# Mutating a minibinder against an OmdA domain protein

The target is an OmdA domain containing protein from Actinomycetes.

Target sequence: MLSGVEVLVADRAGWRGWLAQHHATEPAAWVILTKKGGTVTALSYEDAVLEALCFGWIDGQGRGRDAETTFIRFTPRGPKSKWSMSNVRRVALLEDEGLMTDAGRAVIEAAQADGRWDAAIAAD

Starting binder: MIRRIFEDELYVDADGKTYRYPFSIELVSSSSSSATYSPREVFDELVDMFNLDPEEVIEDLRDMLDNSSNGEFTFEYVDPDGNEVTYVIRPV

Predicted complex (target, then binder):
Amino acid sequence: MLSGVEVLVADRAGWRGWLAQHHATEPAAWVILTKKGGTVTALSYEDAVLEALCFGWIDGQGRGRDAETTFIRFTPRGPKSKWSMSNVRRVALLEDEGLMTDAGRAVIEAAQADGRWDAAIAAD
Amino acid sequence: MIRRIFEDELYVDADGKTYRYPFSIELVSSSSSSATYSPREVFDELVDMFNLDPEEVIEDLRDMLDNSSNGEFTFEYVDPDGNEVTYVIRPV
């Protein structure tokens, strides 16, 4: 069983608030999302990924929770995690909207410095 | 026991374009050794579990793998027969 606190928030703003408070100290979060047709939370997977990018976090595991919900596990992005052109595009949108944080920028700068960012662009 | 569910399945998108799946999906563990799984049933469960867009499912799965910390995505659920199953999705 992988570690992580369970996180249920009402919407995207709730998830951003949790990340703002906890991203530097918590090792993982099991975020509760709604399966198709469910109404437990308004937080979508895409919005969860967007806010995670803002704080230098990434997902990599899912687990069924019940008939209406799923867990997605988010963690700080590791120094060797790969980047994609889709995430490069997401970062550009987040910067344009003023949502990116210094924590997210530090992770991006590391990827730029070691070639992972350029590799993501070239692979597109 | 690891069993490869599919790796060369063709998929047709909303525009009628044909693709090979650029993924492998492997059963890593199951609480029942006699369980059988079709690639379609596993795929349908992924779509439901992660609220994927059926018209863009290949791109959604690609995004999930691209966003993951190890370039692979592990998922677990309890199937309708009560079996606990774990799968790993990897790029081909």

All structures and binding outcomes here were computed, not measured.

## Binder helix 2, strand 5 and the loop between

Step 1 introduced S69E and T74I, and predicted affinity increased over the starting binder. Like serine, E69 lay against target I58 and made a backbone hydrogen bond with D59, but it also reached target G78, S81 and K82. I74 kept threonine's contacts. The wider reach may explain the gain, though neither mutation was tested alone. This design became the incumbent, the best so far.

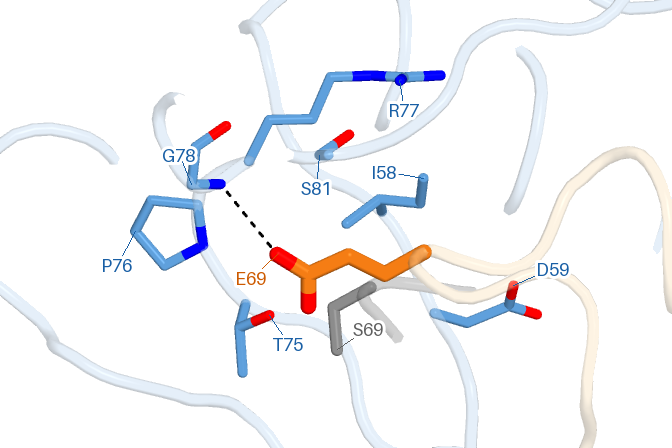
S69E near target I58, D59, G78 and S81, with the old side chain gray, the new one orange and target residues blue. These views use one predicted model apiece and draw its polar contacts as dashes; the description keeps to bonds found in a majority of the models.

For step 2, F75Y and E76P, the model expected binding to fall sharply. No reliable pose emerged. Binder E76 had paired its backbone with target G62 and G64, and proline, lacking an amide hydrogen, probably could not sustain that pairing.

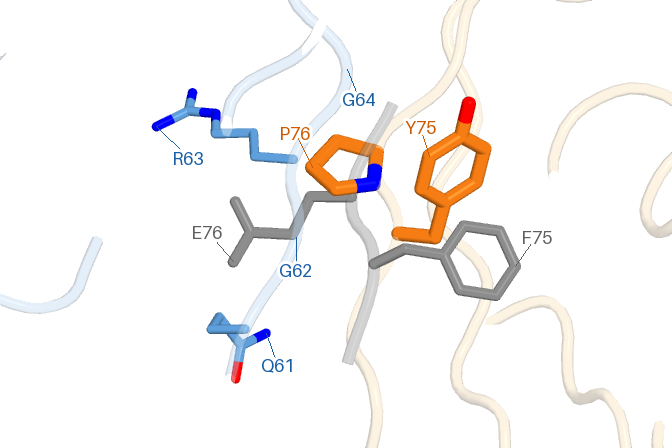
E76P and F75Y beside target Q61, G62, R63 and G64.

Step 3, combining D66Y, S68A, E72F and E76R, was predicted to reduce affinity greatly. The complex could not be modelled confidently, leaving the cause uncertain. Binder E76 had hydrogen-bonded to target Q61 and rested on R63, which might repel an arginine.

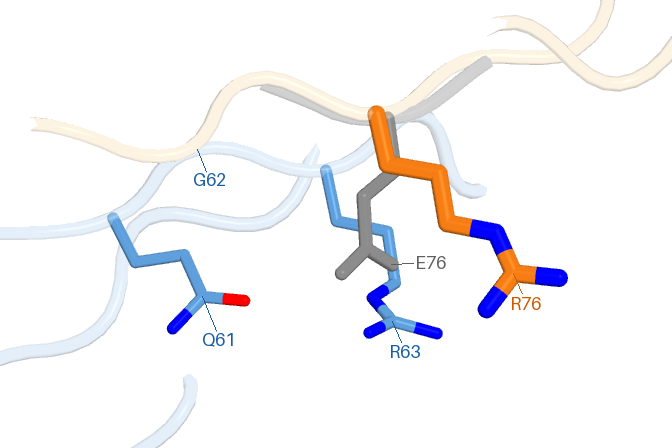
E76R beside target Q61, G62 and R63.

In step 4, D60T, N67D, F73Q and Y87V improved predicted binding and were carried forward. The pose shifted. Binder N67 had touched target V49 and R90, whereas D67 formed a salt bridge with R77 and hydrogen bonds with S81, K82, S84 and N87. Binder T60 gained target Y45, Q73 retained only G60, and V87 made no lasting contact. The aspartate's polar network plausibly outweighed its closeness to the target's acidic D59.

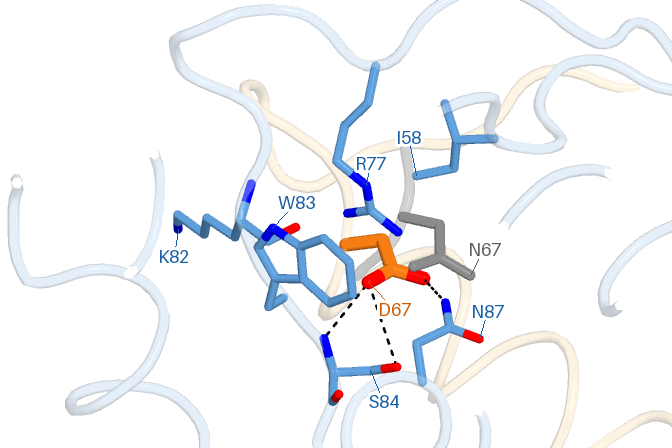
N67D among target I58, R77, K82, S84 and N87, with the old binder laid onto the new pose.

Step 5, with D48E, E59Y, D63N and D67T, was predicted to bind far more loosely than the incumbent. Its pose was unresolved. Threonine removed the charge that had paired with target R77, a plausible cause, though D63N also altered the hydrogen-bond partner of target S86.

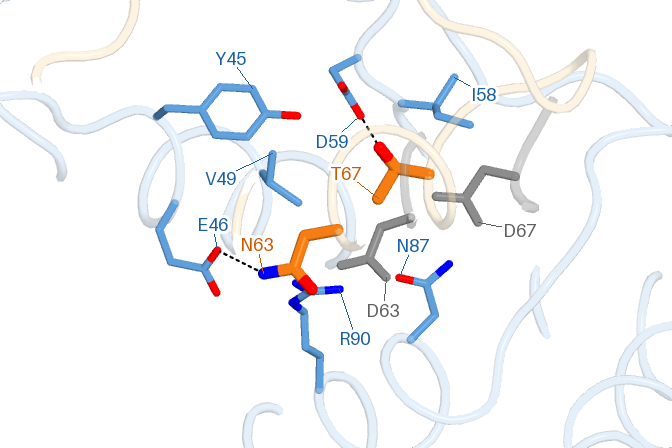
D67T and D63N with target Y45, I58, D59, N87 and R90.

After V47L, D67N, E69S and I74T in step 6, computed affinity decreased steeply. Binder N67, close to aspartate in shape but neutral, hydrogen-bonded to target R77 without a salt bridge and lost N87. Binder S69 and T74 only grazed the target, and L47 made no lasting contact. Charge at binder position 67 seemed to matter, but the three reversions were not separated.

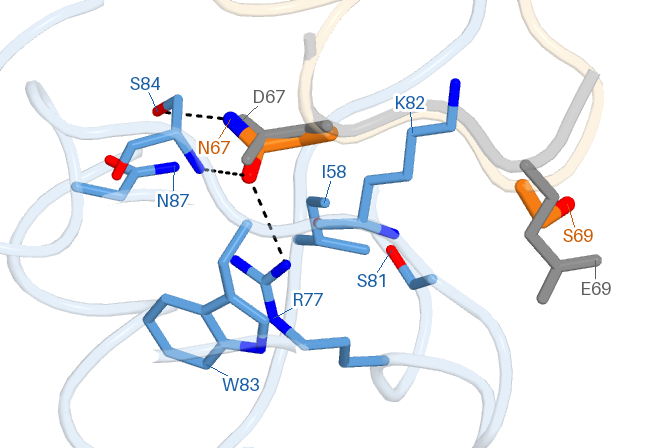
D67N and E69S near target R77, S81, S84 and N87.

## Binder helices 1 and 2 and outlying loops

For step 7, D8P, V47I, F50Y and D53S, the model expected binding to rise, and this became the incumbent. Binder Y50 lay against target Y45 and I72, as phenylalanine had. The other three positions had no persistent target contact, and hydrogen bonds to target T34 and T70 disappeared. The contacts did not explain the gain.

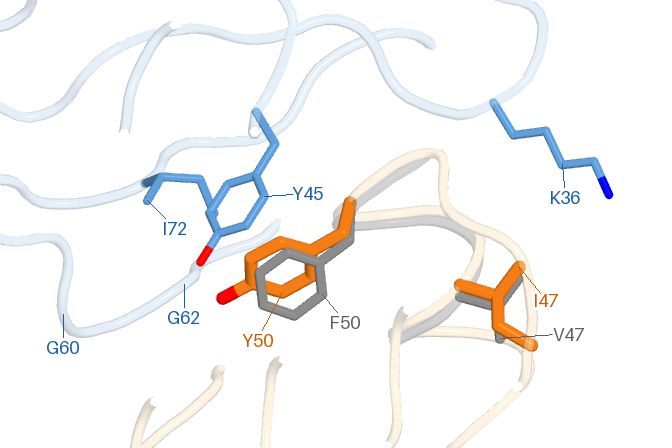
F50Y and V47I with target K36, Y45 and I72.

Step 8, combining N51D, D63N, D67Y and Y77V, was strongly affinity-reducing in the prediction. Binder Y67 hydrogen-bonded to target D59 but gave up R77, S84 and N87, suggesting that a bulky ring suited this polar site poorly. Binder N63 also lost target S86, D51 lost K35, and V77 lost a faint touch on G64.

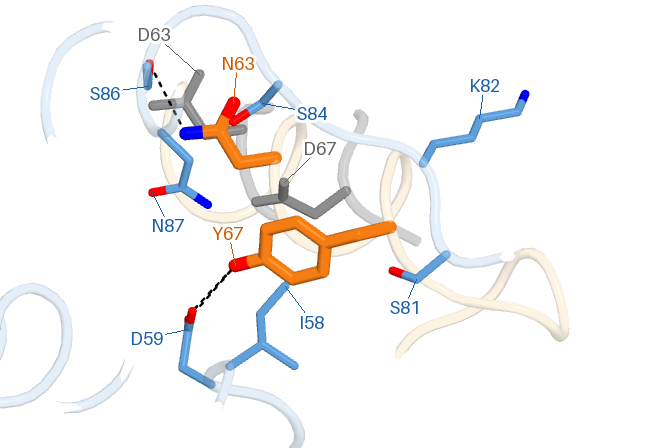
D67Y and D63N near target D59, S84, S86 and N87.

In step 9, S33P and D66A weakened predicted binding. Alanine still rested on target S84, and binder position 33 had no stable contact before or after. Binder I74 lost its backbone bond to target G62, but other contacts formed, so the cause was unclear.

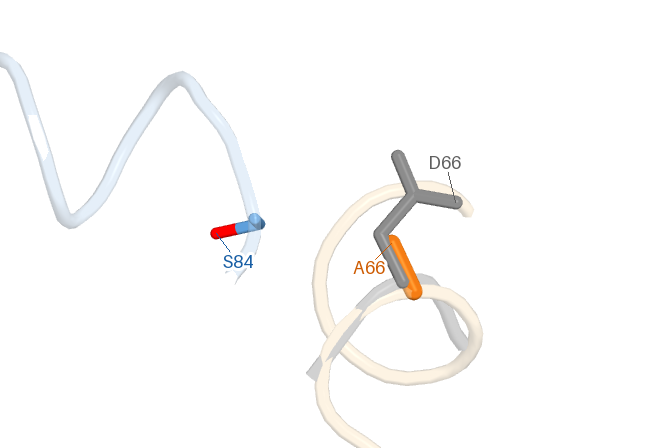
D66A beside target S84.

Step 10, with E59A, D67L, F75Q and Y77F, was modelled as much looser than the incumbent. Binder L67 lay against target K82 and W83, without any of aspartate's polar bonds. Binder Q75 hydrogen-bonded to target G62 while I74 lost its bond there; positions 59 and 77 had been marginal contacts. Greasy packing apparently could not replace the polar network.

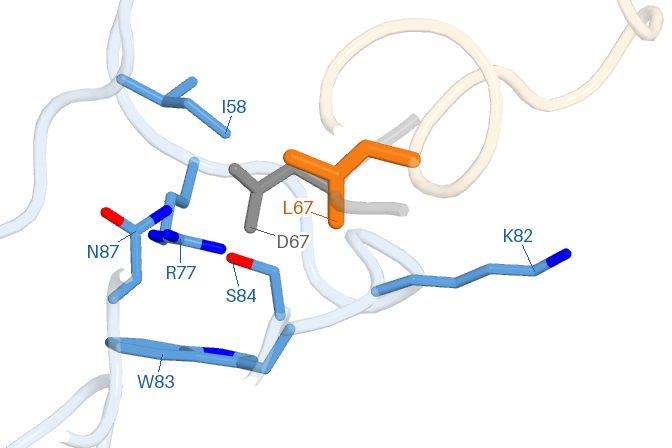
D67L among target R77, K82, W83, S84 and N87.

Following M1E and P80K in step 11, predicted affinity decreased. Neither binder position held a target contact in either form. Binder I74 again lost its backbone bond to target G62, so any effect was presumably indirect.

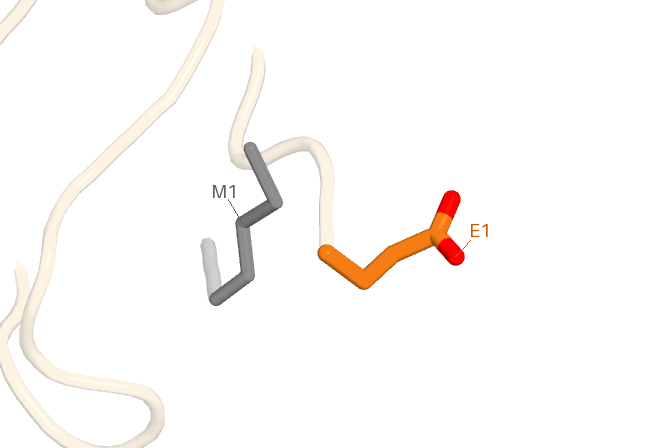
M1E, with no target residue close enough to draw.

For step 12, V57M and D66A, the model expected binding to hold, and the incumbent stayed. Binder position 57 remained off the interface, and A66 kept target S84. Alanine therefore looked tolerable, making S33P the likelier cause of step 9's decline.

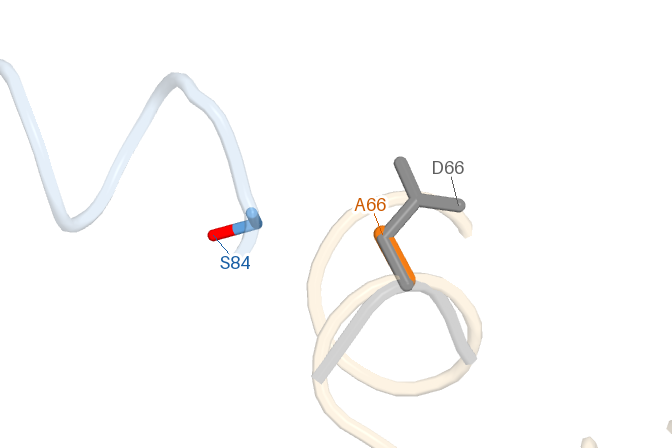
D66A next to target S84.

## Binder helix 1 and strand 5

Step 13, combining Y50L, M64T, F75N and E76W, was predicted to reduce affinity sharply. Binder L50 lost target I72, and T64 traded Y45 for G60. Binder N75 and W76 merely brushed the target strand, and position 76's backbone bonds and salt bridge to target R63 were gone. Thinner hydrophobic packing and broken strand pairing probably both contributed.

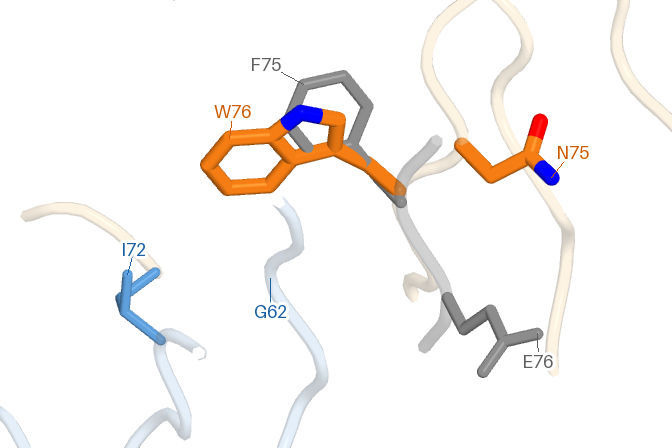
E76W and F75N with target G62 and I72, the old binder laid onto the new pose.

In step 14, M49L and Q73H greatly weakened predicted binding. Binder M49 had spanned target G62, R63 and T70, but leucine touched only T70. Binder position 73 stayed peripheral, so losing methionine's flexible reach seemed the likelier cause.

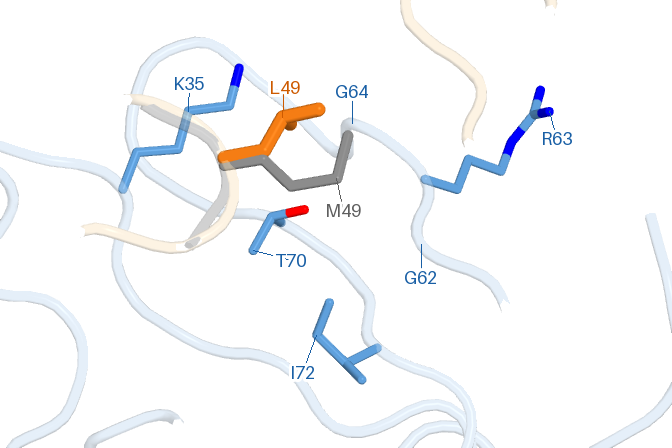
M49L near target G62, R63 and T70.

Step 15, with D48E and E76M, was predicted to be on par with the incumbent, which was retained. Binder E48 kept its backbone bond to target K36 and added contact with K35. Binder M76 lost the Q61 hydrogen bond and R63 salt bridge but stayed paired with target G62 and G64. Backbone pairing thus appeared more important than charge here, unless E48 compensated.

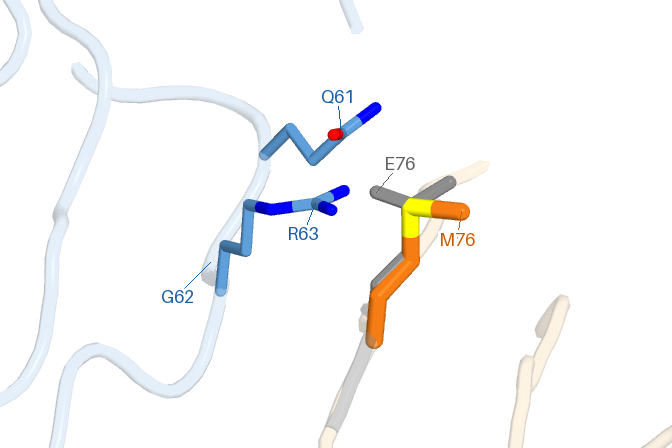
E76M beside target Q61, G62 and R63.

After I47A, M49L, M64E and Q73S in step 16, computed affinity decreased. Binder L49 again lost target G62 and R63, though it reached K35 and hydrogen-bonded to T70. Binder E64 gave up target Y45 and sat near D59, where like charges probably repelled. Neither A47 nor S73 held a target contact.

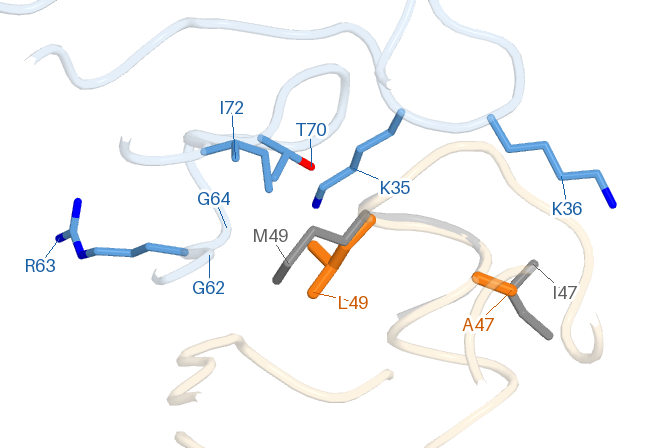
M49L and I47A with target K35, G62, R63 and T70.

## What this target wants from a binder

The best design came from step 7 and carried the mutations of steps 1, 4 and 7. It was predicted, with a confident interface, to bind far better than the start.

Final binder: MIRRIFEPELYVDADGKTYRYPFSIELVSSSSSSATYSPREVFDELIDMYNLSPEEVIETLRDMLDDSENGEQIFEYVDPDGNEVTVVIRPV

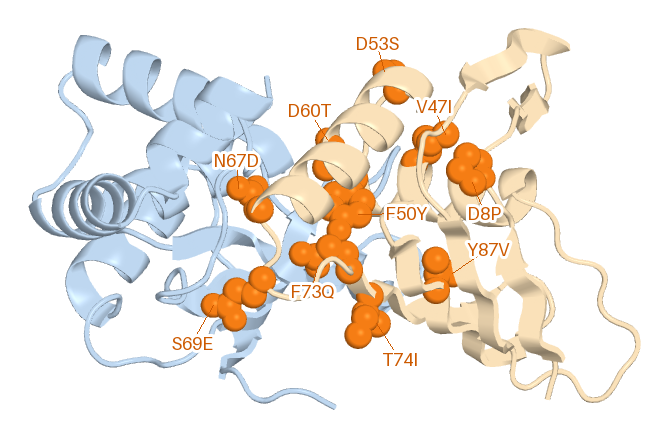
The final complex, target pale blue and binder pale orange, with side chains that differ from the start as orange spheres.

Although mutations always came in groups, the predictions favored aspartate at binder position 67, bridging to target R77 and hydrogen-bonding with S81, K82, S84 and N87. Every variant replacing it fared far worse. Nearby, they favored binder D63 for target S86 and E69 for K80 and S81.

They also favored binder residues 74 to 76 pairing with target G62 and G64. Glutamate or methionine fitted position 76, while variants with proline, arginine or tryptophan did poorly. Preferred packing came from a flexible methionine at binder position 49, an aromatic ring at 50 against target Y45 and I72, and uncharged T60 and M64 against Y45.

The predictions argued against leucine at binder position 49, an acid at 64, and assuming that mutations away from the interface are harmless.